Nanobody edits against an Acinetobacter plasmid stabilization system protein

Target, the plasmid stabilization system protein from Acinetobacter: MKVIFTKQAENDLEQIADFIALDNPIRALSFIKELEQKSLAIADMPKAFPIVSELPELNIRRRVYQNYSIFFCIEVEGIFIVRILNSTMNYTALFES

Starting nanobody, numbered sequentially along its chain: QVQLVESGGGLVQAGDSLRLSCAASGRQDEVLWSGWFRQALGKEREFVAVIFWRRGKIYYTDSVKGRFTISRDNAKNTVYLQMNSLKPEDTAVYYCARDDIDVAYNPQSDGVYFYWGQGTQVTVSS

Predicted complex (target, then binder):
């Protein structure tokens, strides 16, 4: 099963890198690589990660890595990484549309 | 699979300019960033410059700000490093590096983290 990053998820990775690169550009690059790899590894067992309980109708699941949450959904084409956000963010408003 | 090939290195005098090129073979829609690192003899590899693909954000290490410029040509799948006002301390092997979002991570493969070129030597004599 392949993993597909949405444009928004790619922009999220760049914004995370922007935040870290203020202090440490090398760490910024290595950390977003860790997030990419944790996202790709979702395909090993996608249903091991829980559905976001605040938005049950969307079937969006969440993998936590350090201070960040990787939001994804399982579709026929593959696993779509929809957002990657700081876990403290109020993300439910971002998915309500 | 992406392969990166650097060119443009050489021996120059202090104050001269060089332009490094990094041509990527293979078409990838999922480039996250491309950049340049360098390693002087006996030193650790250090960050020089990076450009993020989607938003075009650019970062430089402090010692090259104002002298070096990273740029890209999407049609040629090529990233450049324009190095002006070169100093002897810029002497190093310069490596092109690239993170494609679909780069296979293999925990069994030591040392493979990003795509890397083979390096091109830049030598600046005083």
């Amino acid at each position: 099963m392949k993993v597909i990053f949405t444009k928004q998820a790619e922009n999220d990775l760049e914004q995370i890198a922007d935040f870290i690169a203020l202090d440490n550009p090398i760490r910024a690059l290595s950390f977003i690589k860790e997030l990419e790899q944790k996202s790709l590894a979702i395909a090993d067992m996608p249903k091991a990660f829980p559905i976001v309980s605040e938005l049950p109708e969307l079937n969006i699941r969440r993998r936590v890595y350090q201070n960040y949450s990787i939001f994804f959904c399982i579709e026929v084409e593959g696993i779509f990484i929809v957002r990657i956000l700081n876990s403290t963010m109020n993300y439910t408003a971002l998915f309500e549309s | 699979q992406v392969q990166l090939v650097e060119s443009g290195g050489g021996l120059v005098q202090a104050g001269d300019s060089l332009r490094l090129s990094c041509a990527a073979s293979g078409r990838q829609d999922e480039v996250l960033w491309s950049g340049w690192f360098r390693q002087a003899l006996g030193k650790e590899r250090e960050f020089v410059a990076v450009i993020f693909w989607r938003r075009g954000k650019i970062y430089y290490t402090d010692s090259v700000k104002g002298r070096f410029t990273i740029s890209r040509d999407n049609a040629k799948n090529t990233v450049y490093l324009q190095m002006n006002s070169l100093k002897p301390e810029d002497t190093a092997v310069y490596y092109c590096a690239r993170d494609d979002i679909d780069v296979a991570y293999n925990p069994q493969s030591d040392g493979v983290y990003f795509y890397w070129g083979q390096g091109t030597q830049v030598t600046v004599s005083s």

No experiment stands behind the structures or binding outcomes here; all are predictions.

Step 1. L32W, Y105R and Y113R in the binder greatly weaken predicted binding. In the starting design, L32 of CDR1 rests against the target's L13 and I32, while in CDR3, Y105 lies on target Q37 and Y113 grazes target K33. Tryptophan may crowd the first site, and arginine may be repelled by K33, but the variant cannot be placed reliably.

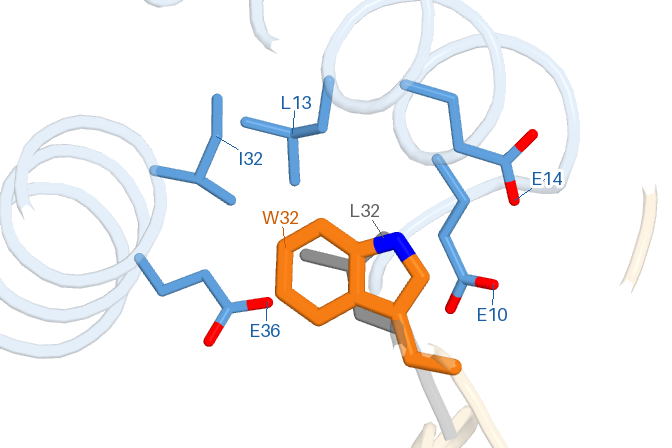
L32W near target L13 and I32, with the old side chain gray, the new one orange and target residues blue. Only one of the repeated predictions is pictured each time, with dashes for its possible hydrogen bonds; the text counts only contacts that most of the models share.

Step 2. The set L32A, F52Y and Y113D is predicted to underperform the parent sequence, still the starting design. F52 of CDR2 touches the target's E14, A17, L29 and I32. Tyrosine could push a hydroxyl into this largely nonpolar patch while alanine shortens the neighbouring leucine, though the new contacts are unknown.

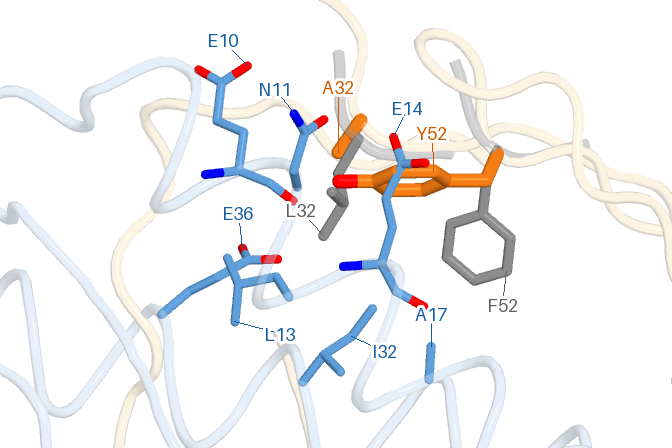
F52Y and L32A overlaid on the parent's pose, near target L13, A17 and I32.

Step 3. For the W33G and V103T variant, predicted binding strength shrinks sharply. W33 of CDR1 covers target L29, whereas V103 of CDR3 only brushes target K33 and L40. Glycine removes a large hydrophobic ring and loosens the backbone, making it the likelier culprit, but no dependable complex emerges to check this.

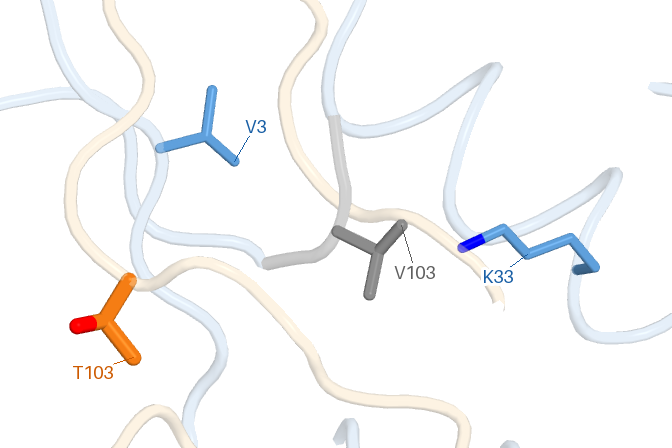
V103T overlaid on the parent's pose, with target V3 and K33.

Step 4. With F52L and R54K, the binder is expected to bind much less tightly. R54 of CDR2 forms a salt bridge with target E10 and a backbone hydrogen bond with target E14. Lysine keeps the charge with less reach, and leucine is smaller than F52. The variant's position is uncertain, and neither edit can be blamed separately.

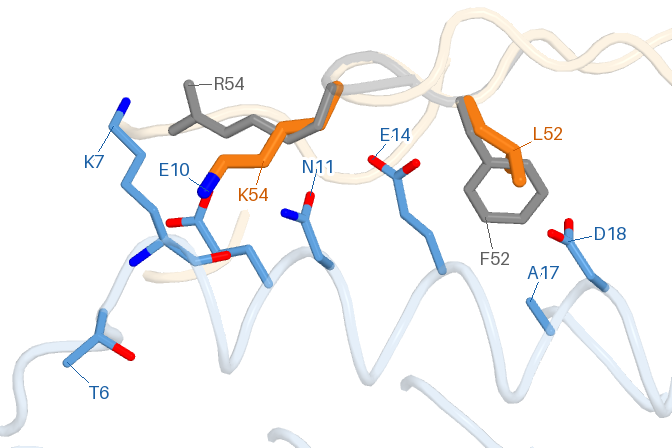
R54K and F52L overlaid on the parent's pose, near target K7, E10, E14 and A17.

Step 5. E30H, L32Y and R54K yield a far looser binder in the prediction. E30 of CDR1 sits near the like-charged target E10, so replacing it should ease repulsion. Any benefit may be outweighed by the bulkier ring at 32 or the lysine at 54; the model settles on no clear arrangement.

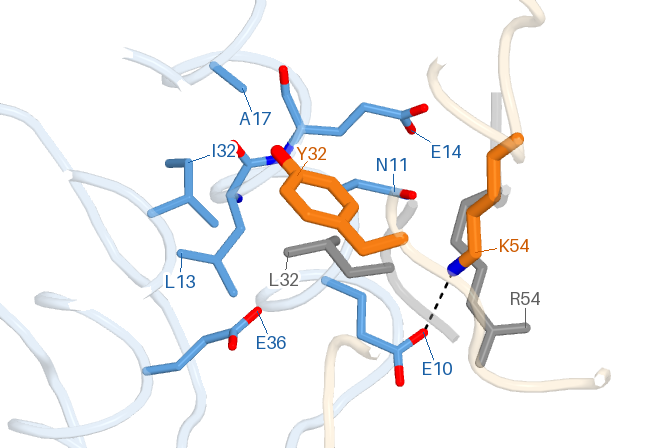
L32Y and R54K near target E10, L13, E14 and I32.

Step 6. Applied to the parent sequence, L32K, R55Y and Y105R disfavor predicted binding. R55 of CDR2 lies against target E14 and forms a salt bridge with target D18, which tyrosine cannot do. The hydrophobic L32 and aromatic Y105 also become charged, and with no trustworthy pose these effects cannot be untangled.

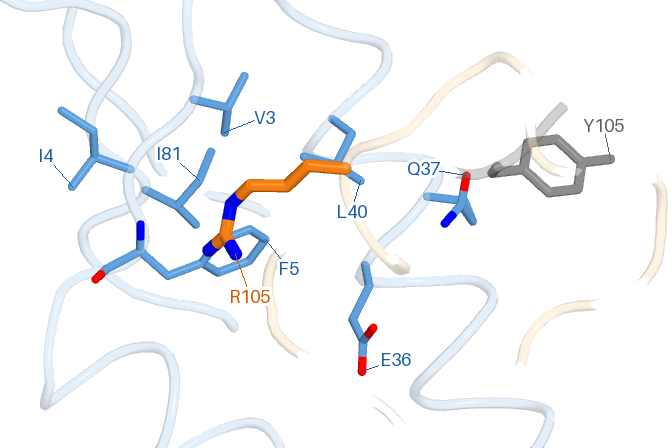
Y105R overlaid on the parent's pose, near target E36, Q37 and L40.

Step 7. R55Y and I101V weaken modelled binding severely. The charge facing target D18 goes again, and I101 of CDR3, which touches target F5 and E36, loses a carbon. Although the new contacts are unresolved, two setbacks involving R55Y suggest that the arginine matters.

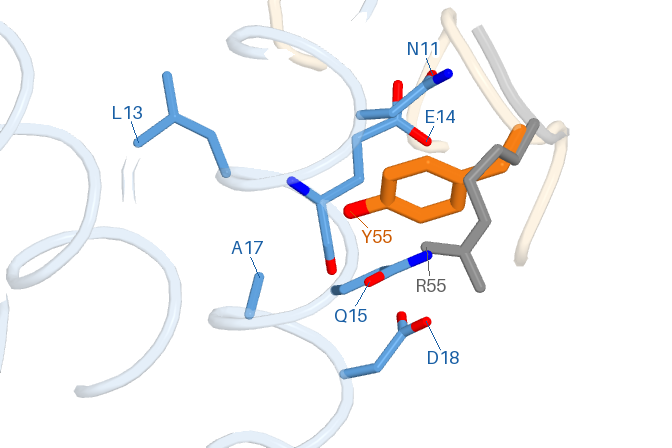
R55Y overlaid on the parent's pose, near target E14, Q15 and D18.

Step 8. The pair Y59D and D99R falls far short of the parent sequence in predicted binding. Y59 of CDR2 hydrogen-bonds to target D18 and touches target A21, and D99 of CDR3 forms a salt bridge with target K33. No reliable placement is found, plausibly because each edit sets a charge against its like.

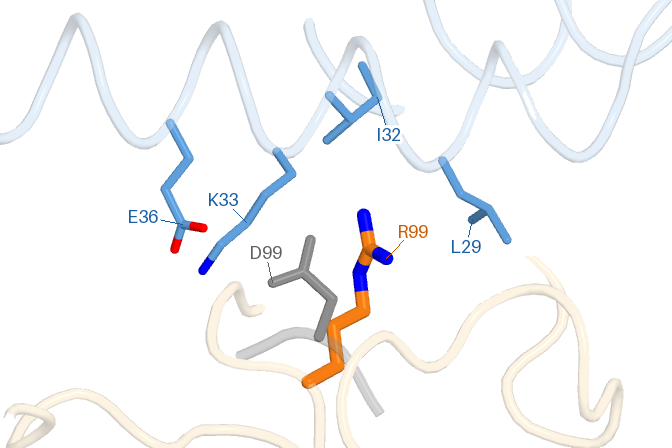
D99R with target L29, I32, K33 and E36.

Step 9. For the L32R and V112L variant, predicted binding strength grows, and it becomes the parent sequence. R32 gives up the leucine's contact with target L13, keeps target I32, and adds salt bridges to target E10 and E36. Arginine seems suited to this spot, with a hydrocarbon stem for the isoleucine and a charged tip for the glutamates. In CDR3, L112 grazes target S30 and K33, where valine had no lasting contact. Binder R54 also gains a salt bridge to target E14. The salt bridges are the likelier source of the gain, but neither edit is tested alone, and lysine at 32 belonged to a losing set.

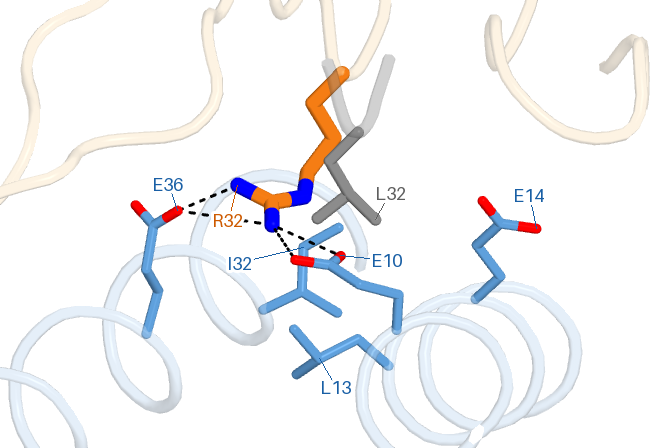
L32R among target E10, L13, E14, I32 and E36.

Step 10. With I101P and D110N, both in CDR3, the binder is expected to bind far less tightly. I101 now only skims target E10 and E36, and D110 has no stable partner, so lost side-chain contacts explain little. Proline may distort the loop, though the variant's pose is too uncertain to tell.

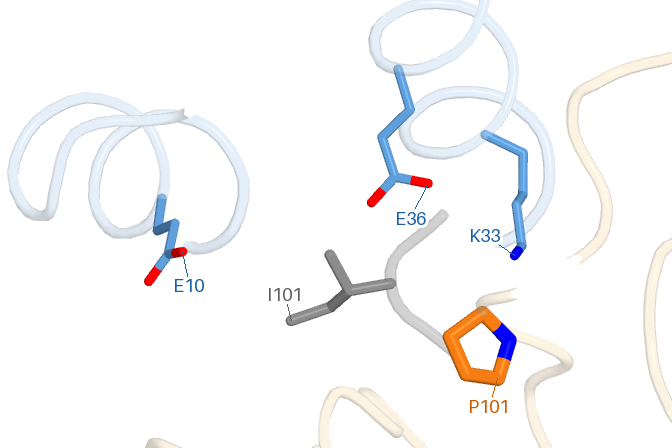
I101P near target E10, K33 and E36.

Step 11. V103Y and D110N yield a binder predicted to be about equivalent to the parent sequence, which is retained. V103 just reached target L40; tyrosine meets target F5, E10 and E36 and hydrogen-bonds to E10. N110 brushes target E34. The loop gains backbone hydrogen bonds to target Q37, but binder D100 and D102 lose bonds to target K33 and E36, so gains and losses may cancel. The tolerance of D110N here points toward proline as the problem in step 10.

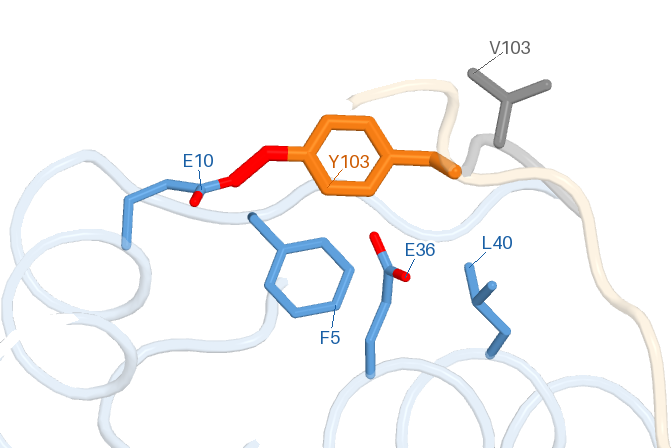
V103Y with target F5, E10, E36 and L40.

Step 12. Applied to the parent sequence, the CDR3 edits Y105T, G111E and F114E strongly disfavor modelled binding. Y105 spans target Q37, L40 and A41, F114 covers target L29, S30 and K33, and G111 lightly touches target K33 and Q37. The variant cannot be positioned with confidence, perhaps because polar side chains poorly replace two broad rings.

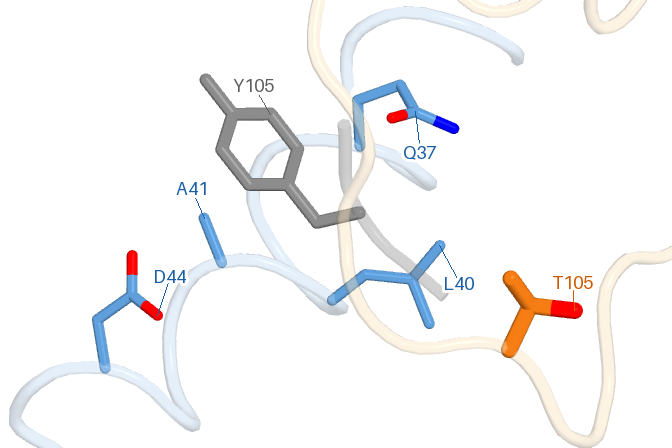
Y105T overlaid on the parent's pose, near target Q37, L40 and A41.

Step 13. K57S, V103Y and D110N strengthen predicted binding, and all three pass into the parent sequence. Y103 and N110 make the same contacts as in step 11, where they were neutral, so K57S makes the difference in this background. The CDR2 lysine hardly reached target D18, whereas serine hydrogen-bonds to it. A short, well-placed hydroxyl apparently serves better than a long, flexible opposite charge. Binder Y59 also gains contact with target P25, while the salt bridge to target E10 passes from R32 to R54.

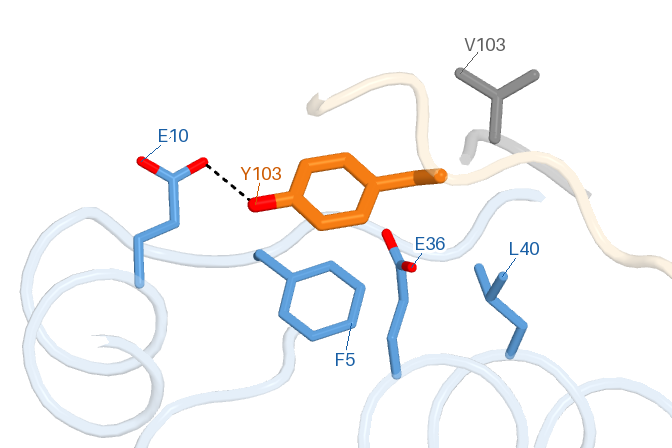
V103Y beside target F5, E10, E36 and L40.

Step 14. The pair F52L and R54L is predicted to outperform the parent sequence and replaces it. L52 touches target E14 instead of A17 and L29. L54 surrenders the arginine's salt bridges to target E10 and E14, but lies against E10, N11 and E14, with a backbone hydrogen bond to E14. Binder R55 and Y59 add contacts along target E14 to D18, while Y103 loses its hold on target F5 and E10. CDR2 may be seating more closely on the helix. F52L fared badly in step 4, so its value seems to depend on residue 54 or the intervening edits.

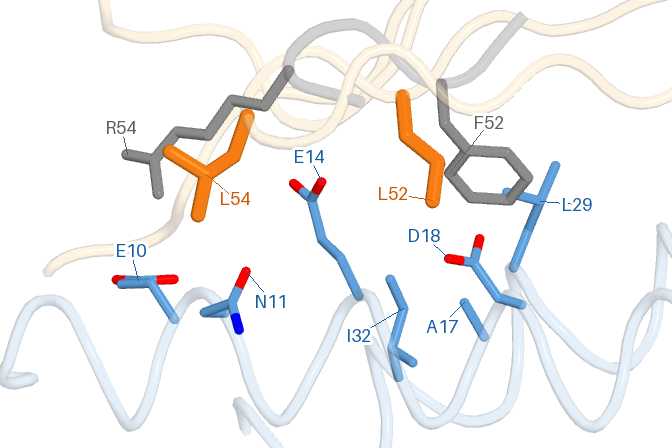
R54L and F52L near target E10, N11, E14 and A17.

Step 15. For the W53E and P107T variant, predicted binding strength declines. Residue 53 in CDR2 only grazes target E14 before and after, and residue 107 in CDR3 has no lasting contact either way. Elsewhere, binder D100 and D102 lose their bonds to target K33, and framework F37 leaves target I26. Repulsion from E14 or a slacker loop could be responsible, but the edited residues' contacts do not explain the change.

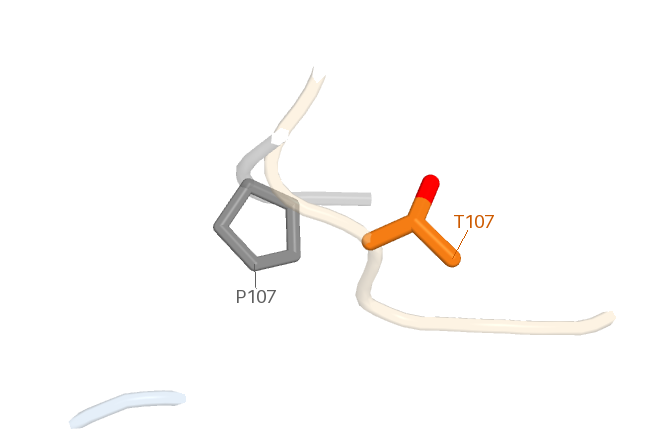
P107T, with the old binder overlaid on the new pose and no target residue close enough to draw.

Step 16. With D99H, I101P and S109R, the binder is expected to bind much more weakly. Histidine removes the charge that pairs D99 with target K33, proline again constrains CDR3, and arginine replaces a serine that skims target Q37. No credible complex is available to separate these effects.

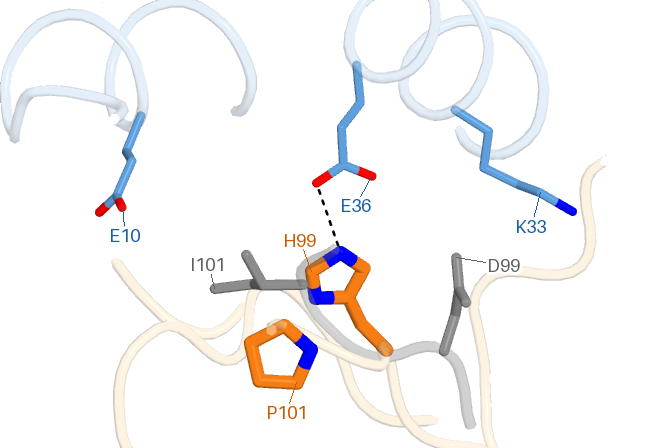
D99H and I101P near target E10, K33 and E36.

Step 17. W53E and I101P yield a much looser binder in the model. E53 still grazes target E14, and P101 brushes target K33 instead of E10 and E36. Next to the proline, binder D102 loses its salt bridge to K33 and its backbone hydrogen bond to E36. The drop exceeds that of step 15, which shared W53E, and is consistent with proline misshaping the loop.

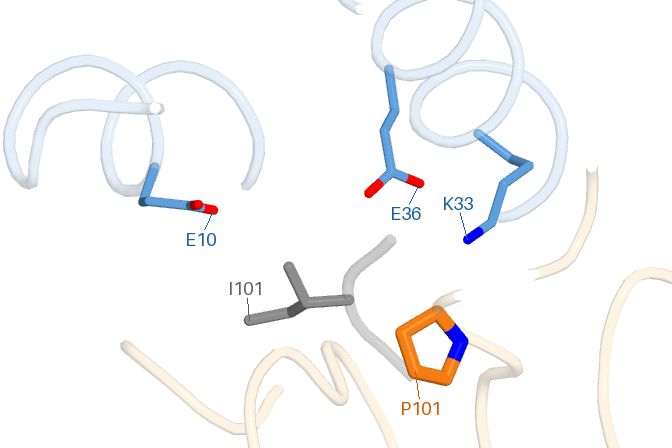
I101P with target E10, K33 and E36.

The best design comes from step 14 and carries L32R, F52L, R54L, K57S, V103Y, D110N and V112L. Its interface is confidently modelled, and it is predicted to bind far better than the start.

Final sequence: QVQLVESGGGLVQAGDSLRLSCAASGRQDEVRWSGWFRQALGKEREFVAVILWLRGSIYYTDSVKGRFTISRDNAKNTVYLQMNSLKPEDTAVYYCARDDIDYAYNPQSNGLYFYWGQGTQVTVSS

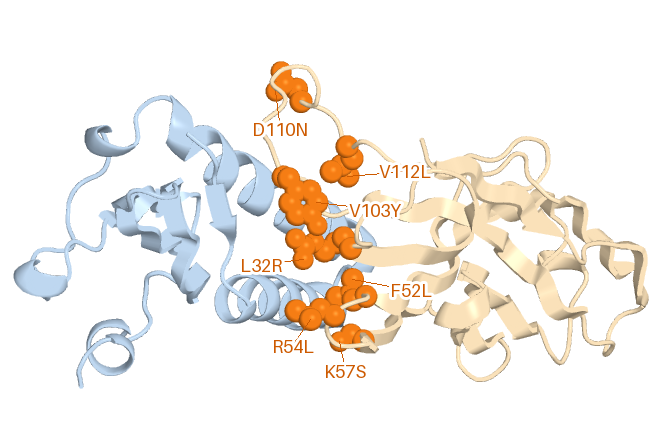
The final complex, with the target pale blue, the binder pale orange and side chains that differ from the start as orange spheres.

Against this largely helical surface, the predictions favor a few well-placed charges amid hydrophobic contacts. Binder R32 reaches the target's acidic E10, E14 and E36, while R55, S57 and Y59 supply a positive charge and hydroxyls around target D18. Leucines at binder 52 and 54 work together against the helix bearing E14. In CDR3, aspartates at 99 and 102 pair with target K33, and aromatic Y105 covers target Q37, L40 and A41. Binder W33 and V50 provide nonpolar cover for target L29, as framework F37 and F47 do around target I26.

The predictions argue against proline at binder 101, losing the charge at 55 or 99, acids at 53 or 59, and stripping the rings from 33, 105 or 114. Each warning comes from combined edits, and the case against the proline is the strongest.